Engineer: The target is a cyclase from Planctomycetota, possibly a single domain of it, and its site pairs a leucine-rich helical stretch with a glycine-rich loop.

Target sequence: MAVFETETVLHCSPEAAFEFLARPENWNRVTDPSVGVELVDAPERLSEGARLRLHVSGFGPSQELVHEILAFEPPYRFVECQVNGPFSSWVHEHRFEANGDGTVRLIDRVEFEPPRGLLGLLLTEDRIRRTLESSFSYRERELRRFLEPGTESPAGA

Starting minibinder, 92 residues: DEEEDEDVRKFIEAIFYAAENDIDDEDEIYEVLRERLPEAGDSIEYLAKFVAQLIRLGGADAYEKIEELAEGGGDPKEIMEELRDFLEEKRR

Folding the sequences together gives this model.
């Protein structure tokens, strides 16, 4: 069991950040094209038990995934897991914590196990971690663009 | 370790077979892998997608790369990493 965790501070309400990410169409907007996440089928808005069909290519072999929302607690938290995909396990928790100053902390926690055997030699833990690091760095920049309009400089955030 | 070496060798040989016979269809490659690497189980689906992309995007270069890797006596992890890196370069 490996864990990757990161934090993004956004100058918006928890409700705004939560509702943005609760719409799967917005995931494509904040994902680095080089990672290659493409939403194939999903509801307009997430809910507990919702299923998403995705194509992902940034983790080695091109993969078609089915994920399911295990918990959906607006505006605080939602959790998605792999139902069908290449990992032995994959669970991604999104938490939204207000700071009291008009900002929100978005905490992303991914618990995962790489595939075993031959496929695990292509899709290794180290490769997955590097892809996650790059992906969430890109996501942070794009989230600021969409949720903090009028902010063009990091110093002006 | 010896089992990992054998699995990588079988995988490389399966890719070589597919490339040599102009098999680039994912479903056909799935069947090749199921026959040659049944122990890969649920992973066969993803390995077949990998191989199909490798052959389609790599063309003649894929054949040469596979032959090079098959003739080498390198570490299985490094062989698989080189194969992955080759495909990622071709996806550009």
């Amino acid at each position: 069991m490996a864990v990757f965790e990161t934090e993004t501070v956004l100058h918006c309400s928890p409700e705004a950040a939560f509702e943005f990410l609760a719409r799967p169409e917005n995931w494509n907007r904040v994902t680095d094209p080089s990672v290659g996440v493409e939403l194939v089928d999903a509801p307009e808005r997430l809910s507990e038990g919702a299923r998403l069909r995705l194509h992902v290519s940034g983790f080695g072999p091109s993969q078609e995934l089915v994920h399911e929302i295990l918990a959906f607690e607006p505006p605080y938290r939602f959790v998605e897991c792999q139902v069908n995909g290449p990992f032995s396990s994959w669970v991604h928790e999104h938490r939204f914590e207000a700071n009291g100053d008009g900002t929100v902390r978005l905490i992303d926690r991914v618990e995962f196990e790489p595939p075993r055997g031959l496929l695990g030699l292509l899709l290794t833990e180290d490769r997955i971690r590097r892809t996650l690091e790059s992906s969430f760095s890109y996501r942070e920049r794009e989230l600021r663009r969409f949720l903090e309009p009028g902010t063009e400089s990091p110093a002006g955030a | 370790d010896e089992e990992e070496d054998e699995d990588v060798r079988k995988f490389i040989e399966a890719i070589f077979y597919a490339a040599e016979n102009d098999i680039d269809d994912e479903d056909e490659i799935y069947e090749v892998l199921r026959e040659r690497l049944p122990e890969a189980g649920d992973s066969i689906e993803y390995l077949a997608k990998f191989v199909a992309q490798l052959i389609r995007l790599g063309g003649a270069d894929a054949y040469e790369k596979i032959e090079e890797l098959a003739e080498g006596g390198g570490d299985p992890k490094e062989i698989m990493e080189e194969l992955r890196d080759f495909l990622e370069e071709k996806r550009r």

How do they meet?

Analyst: Binder helices 1, 3 and 5 share the target's Leu118, Leu119, Leu121 and Leu122, with further contacts at its Ser57 to Pro61 loop, Gln63 and Arg127. All structures and effects here come from computation, with no experimental measurement.

Engineer: What happens to the binder with p.Tyr46Glu, p.Lys77Phe and p.Glu88Phe?

Analyst: Computed binding goes down sharply, and the mutant has no reliable placement. In the parent, Tyr46 lies against the target's Gln63, Gly85, Pro86 and Leu119, Lys77 touches Leu121, and Glu88 pairs with Arg127. Replacing a packed ring with a charge may be costly, but the effects cannot be separated.

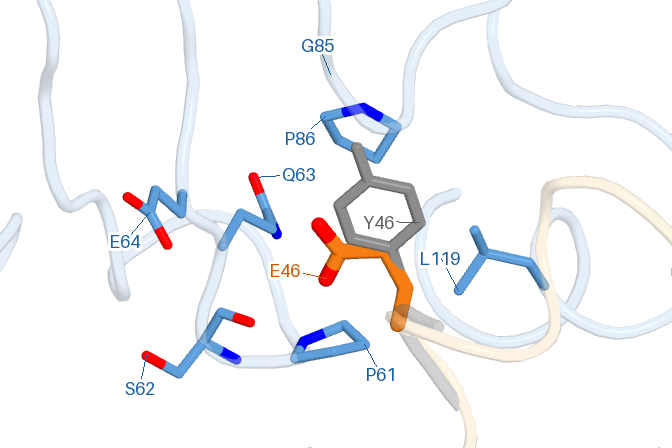
Position 46 in p.Tyr46Glu, overlaid on the parent's pose near target Gln63, Pro86 and Leu119, with the old side chain gray, the new orange and the target blue. Only one of the repeated predictions is pictured each time, with dashes for its possible hydrogen bonds; the text follows the consensus of the predictions, so the two can differ.

Engineer: What about p.Ala40Leu, in a loop?

Analyst: It is predicted to bind more weakly. Alanine has no consistent target contact, while leucine reaches the target's Leu118. That added hydrophobic contact does not explain the decline.

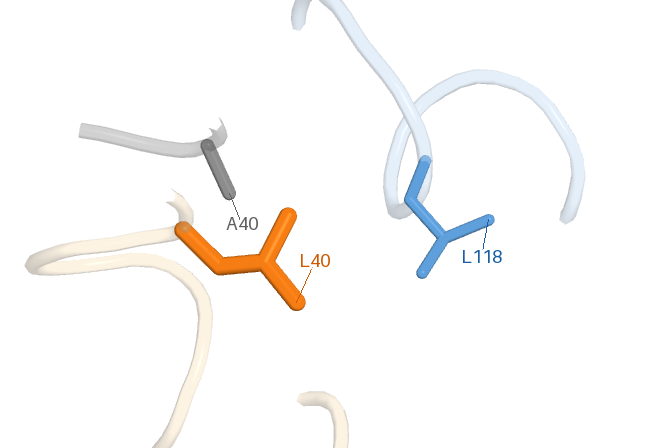
The p.Ala40Leu change beside target Leu118.

Engineer: And p.Lys77Glu alone?

Analyst: Computed binding stays about level. Lysine rests on the target's Leu121 and glutamate only grazes it, so neither this contact nor the charge seems decisive.

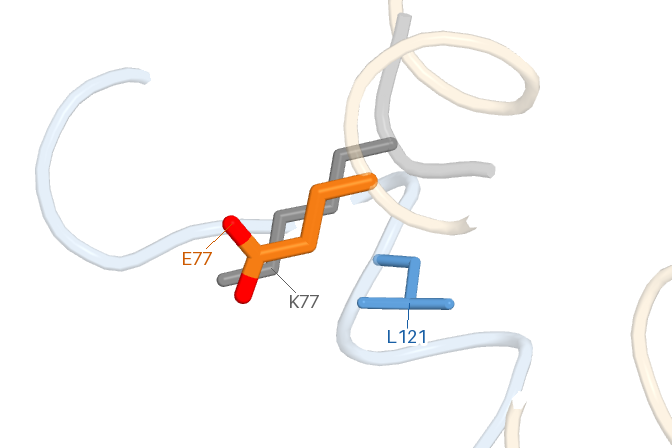
The p.Lys77Glu change beside target Leu121.

Engineer: How do p.Glu4Leu, p.Glu45Ser and p.Glu81Ala fare together?

Analyst: They are predicted to improve binding, and this mutant becomes the parent. Leu4 in helix 1 keeps glutamate's contact with the target's Leu121 and adds Gly117, plausibly suiting that nonpolar surface better. Ser45 gains a hydrogen bond to the target's Gln63, position 81 still has no steady contact, and Tyr46 loses its backbone bond to Gly85. No single change can take the credit.

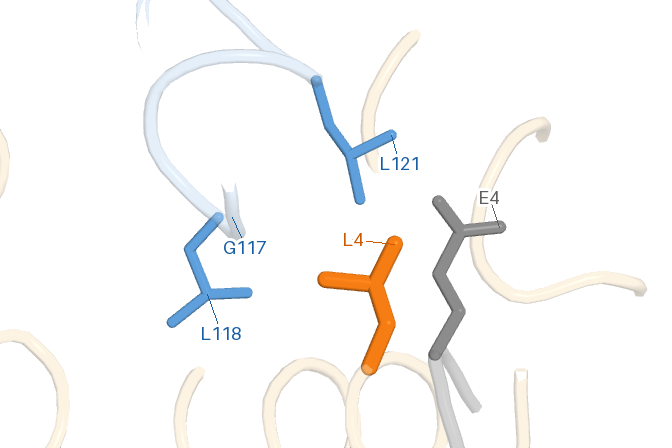
The p.Glu4Leu change with target Gly117, Leu118 and Leu121.

Engineer: What does p.Phe50Leu do in helix 3?

Analyst: The mutant is expected to be a much weaker binder. Both side chains touch the target's Leu122, but Ser45 loses its bond to Gln63 and the binder's Arg84 rearranges its contacts. Leucine probably fills the space less well than the broad ring.

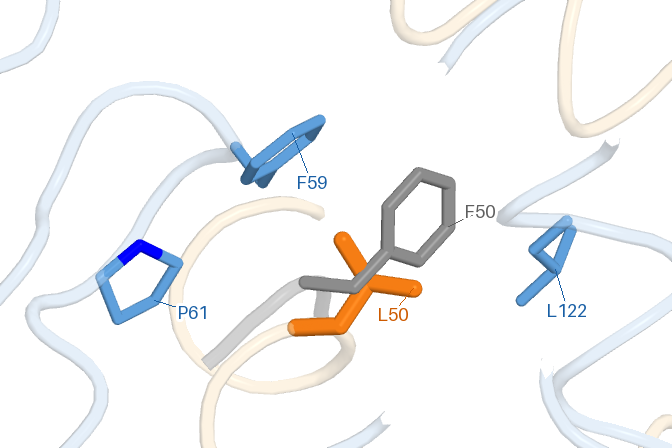
The p.Phe50Leu change with target Phe59, Pro61 and Leu122.

Engineer: And p.Arg84Met in helix 5?

Analyst: Computed binding goes up, so the change is kept. Methionine lies against the target's Leu122 and Arg127 as arginine does, but presumably avoids repulsion between positive charges. The pose also shifts. The binder's Tyr46 and Lys49 reach Pro61, and Tyr46 hydrogen-bonds to the Phe59 backbone, while Asp7 and Leu37 leave Leu118 and Ser45 releases Gln63.

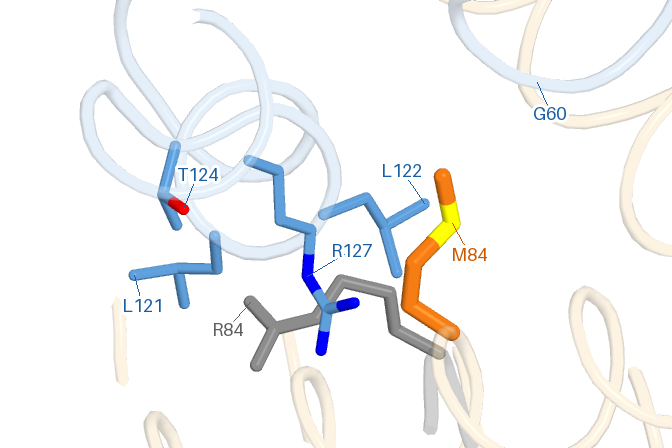
The p.Arg84Met change with target Gly60, Leu122 and Arg127.

Engineer: What about p.Phe50Ile?

Analyst: It is predicted to impair binding. Isoleucine retains contact with the target's Pro61 and Leu122, but the binder's Tyr46 loses Pro61 and its bond to Phe59, despite some new contacts elsewhere. As with leucine, hydrophobicity alone seems an incomplete substitute for the ring.

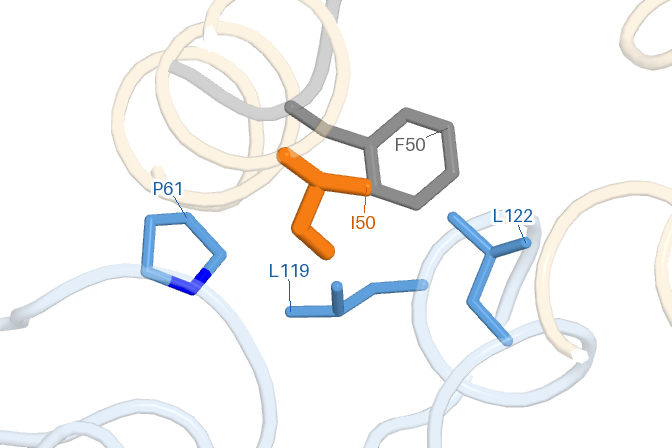
The p.Phe50Ile change with target Pro61, Leu119 and Leu122.

Engineer: Take p.Leu47Ala with p.Arg91Glu.

Analyst: This mutant is predicted to bind far more weakly, with no dependable pose. The parent's Leu47 brushes the target's Leu118 and Leu122, while Arg91 hydrogen-bonds to the backbone of Ser57 and Gly60. Glutamate cannot donate those bonds and alanine offers less bulk, so either could contribute.

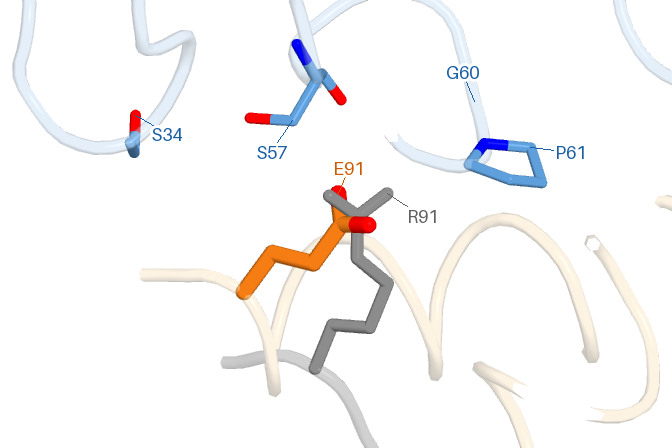
The p.Arg91Glu change with target Ser57, Gly60 and Pro61.

Engineer: What comes of p.Asp1Asn, p.Asp42Pro and p.Ser45Ala?

Analyst: Computed binding goes down. None of these positions holds a steady target contact in parent or mutant, so the contacts offer no explanation.

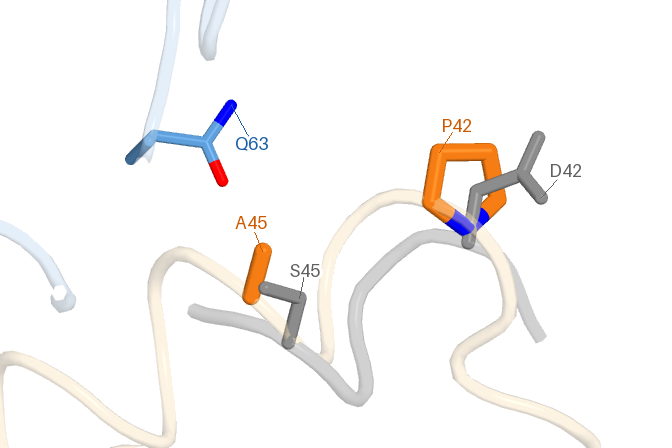
The p.Ser45Ala and p.Asp42Pro changes, shown with target Gln63.

Engineer: And p.Leu4Phe, p.Phe11His and p.Leu47Ile?

Analyst: They are predicted to impair binding severely, leaving the pose uncertain. In the parent, Leu4 covers the target's Gly117 and Leu121, Phe11 meets Leu118, and Leu47 lightly touches Leu118 and Leu122. Altering size, polarity and branching at once may spoil the fit around these leucines.

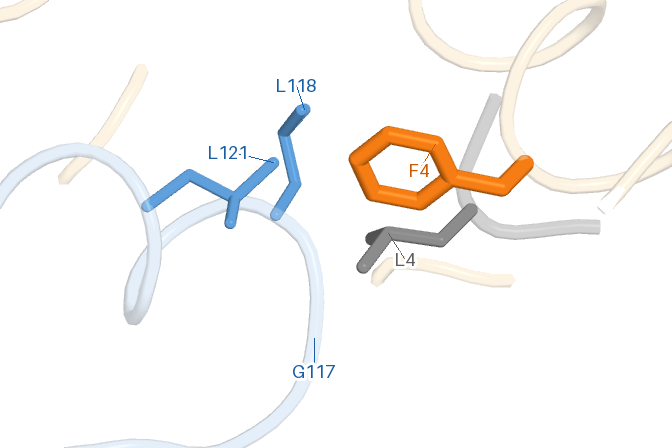
The p.Leu4Phe change overlaid on the parent's pose, with target Gly117, Leu118 and Leu121.

Engineer: How about p.Phe11Tyr with p.Met84Gly?

Analyst: Computed binding goes down steeply. Tyrosine preserves the contact with the target's Leu118, but glycine scarcely reaches Leu122 and Arg127. Losing methionine's packing, and perhaps helix stability, is a plausible cause, though not isolated. The binder's Leu47 gains Leu119 and Glu88 pairs with Arg130, without making up the difference.

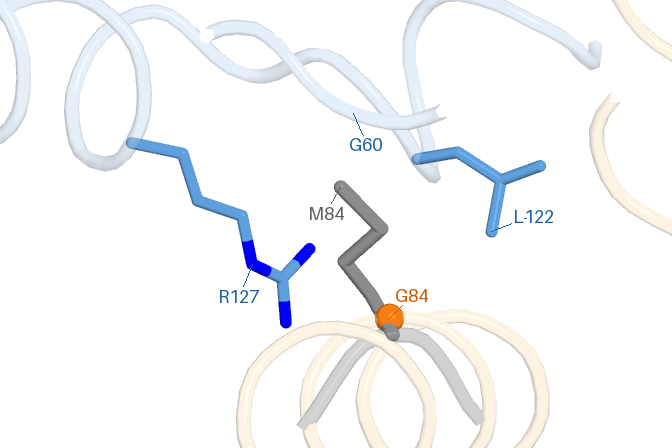
The p.Met84Gly change with target Gly60, Leu122 and Arg127.

Engineer: What of p.Pro76Ala and p.Glu88Gln?

Analyst: The mutant is expected to be a stronger binder and becomes the parent. Position 76 skims the target's Leu121 either way. Gln88 gives up the salt bridge to Arg127 and lightly meets Gly58 and Gly60. Elsewhere, the binder's Tyr46 gains Pro86, and Gln53 touches Ser62 and hydrogen-bonds to its backbone. Alanine may suit the helix, or a neutral amide the loop, but neither is tested alone.

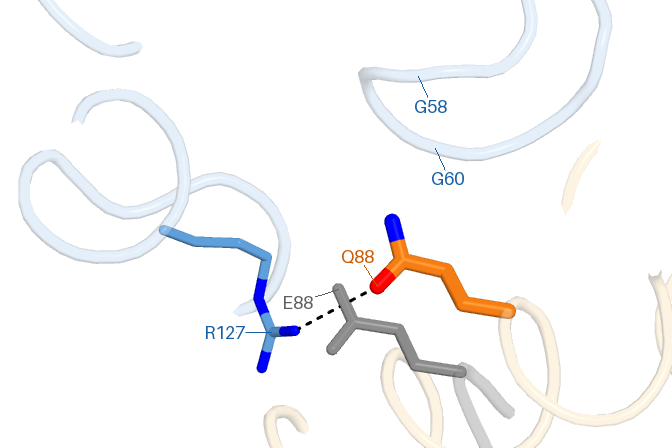
The p.Glu88Gln change with target Gly58, Gly60 and Arg127.

Engineer: Consider p.Asp7Met, p.Met84Gln and p.Leu87Thr.

Analyst: Together they are predicted to impair binding greatly. Position 7 remains marginal against the target's Leu118. Gln84 still touches Arg127, but trades packing on Gly60 and Leu122 for a bond to the Leu122 backbone. Thr87 loses leucine's contact with Pro61, while the binder's Lys49 and Gln53 release Gln63 and Ser62. This patch seems to prefer nonpolar cover.

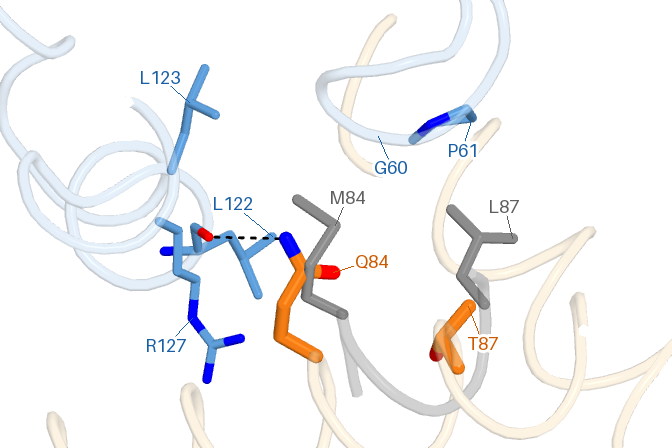
The p.Met84Gln and p.Leu87Thr changes with target Gly60, Pro61, Leu122 and Arg127.

Engineer: What about p.Phe50Asp, p.Ala81Met and p.Arg91His?

Analyst: The mutant is expected to be a far weaker binder, and no convincing pose emerges. The parent's Phe50 sits against the target's Pro61 and Leu122, Ala81 bonds through its backbone to Arg127, and Arg91 bonds to Ser57 and Gly60. Aspartate would put a charge on a greasy surface and histidine has less reach than arginine, though the blame cannot be divided.

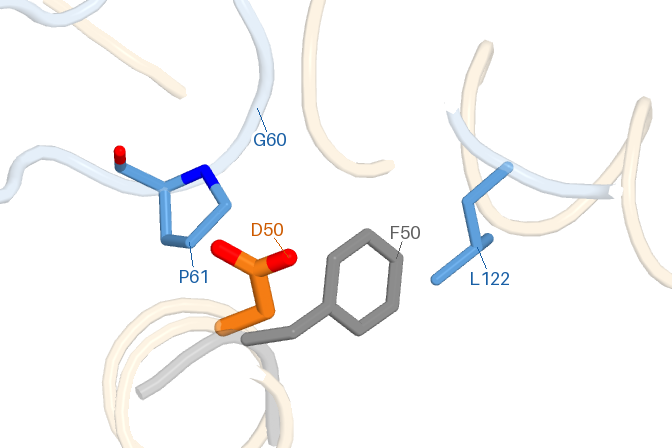
The p.Phe50Asp change overlaid on the parent's pose, with target Gly60, Pro61 and Leu122.

Engineer: And p.Leu47Ser, p.Ala76Gly and p.Lys77Glu?

Analyst: Computed binding goes down a long way. Leu47 nestles against the target's Leu118 and Leu119, whereas serine only grazes Leu119, and the binder's Val8 also loses Leu118. Positions 76 and 77 keep their Leu121 contacts. Since p.Lys77Glu alone is neutral in an earlier parent, suspicion falls on the lost leucine or on glycine loosening helix 5.

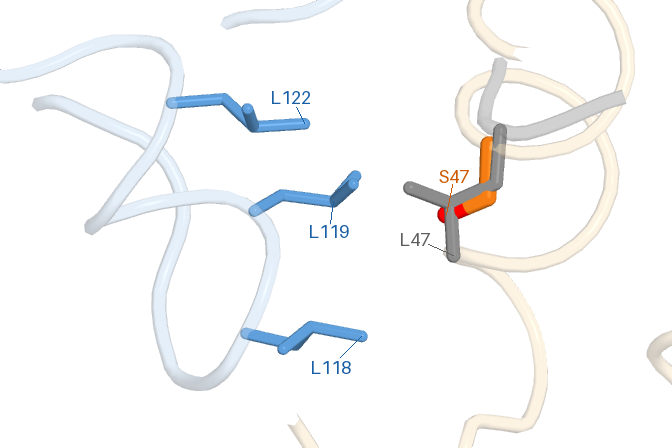
The p.Leu47Ser change with target Leu118, Leu119 and Leu122.

Engineer: What does p.Ala76Glu do?

Analyst: It is predicted to bind about as tightly as the parent, which is retained. The faint contact with the target's Leu121 disappears and the binder's Leu4 picks up Leu118, suggesting that position 76 is peripheral.

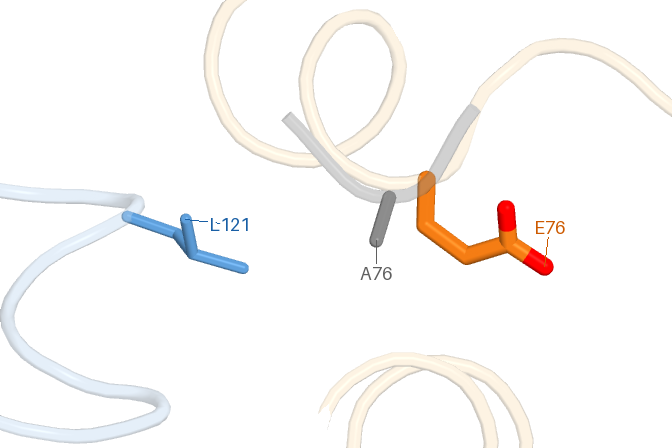
The p.Ala76Glu change with target Leu121.

Engineer: Which design comes out best overall?

Analyst: The one carrying p.Glu4Leu, p.Glu45Ser, p.Pro76Ala, p.Glu81Ala, p.Arg84Met and p.Glu88Gln. It is predicted to bind far more tightly than the start, with a confidently modelled interface.

Its sequence: DEELDEDVRKFIEAIFYAAENDIDDEDEIYEVLRERLPEAGDSISYLAKFVAQLIRLGGADAYEKIEELAEGGGDAKEIMAELMDFLQEKRR

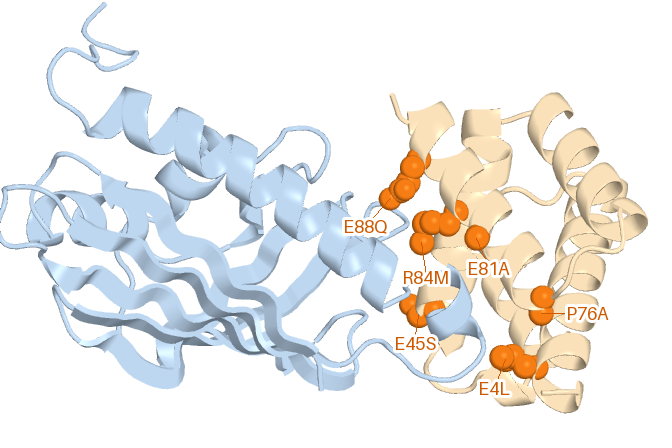
The whole final complex, with the target pale blue, the binder pale orange and side chains differing from the start as orange spheres.

Engineer: So what does this target want from a binder?

Analyst: The predictions favor nonpolar cover for its helical leucines, supplied by the binder's Leu4, Val8, Phe11, Leu47 and Met80. Single changes give the clearest evidence: Phe50 does better than leucine or isoleucine against the target's Pro61 and Leu122, and the long, uncharged Met84 does better than arginine beside Leu122 and Arg127.

Along the target's loop, the favored design uses Tyr46 and Leu87 to cover Pro61, and Tyr46, Gln53 and Arg91 for hydrogen bonds to the backbone. Its Asp85 pairs with the target's Arg127, so the Glu88 salt bridge appears dispensable. Positions 76 and 77 each tolerate glutamate.

The predictions argue against a smaller side chain at 50, a positive charge at 84 and leucine at 40. With less certainty, because the changes come in groups, they also disfavor small or polar replacements at 46, 47, 84 and 87, and giving up Arg91.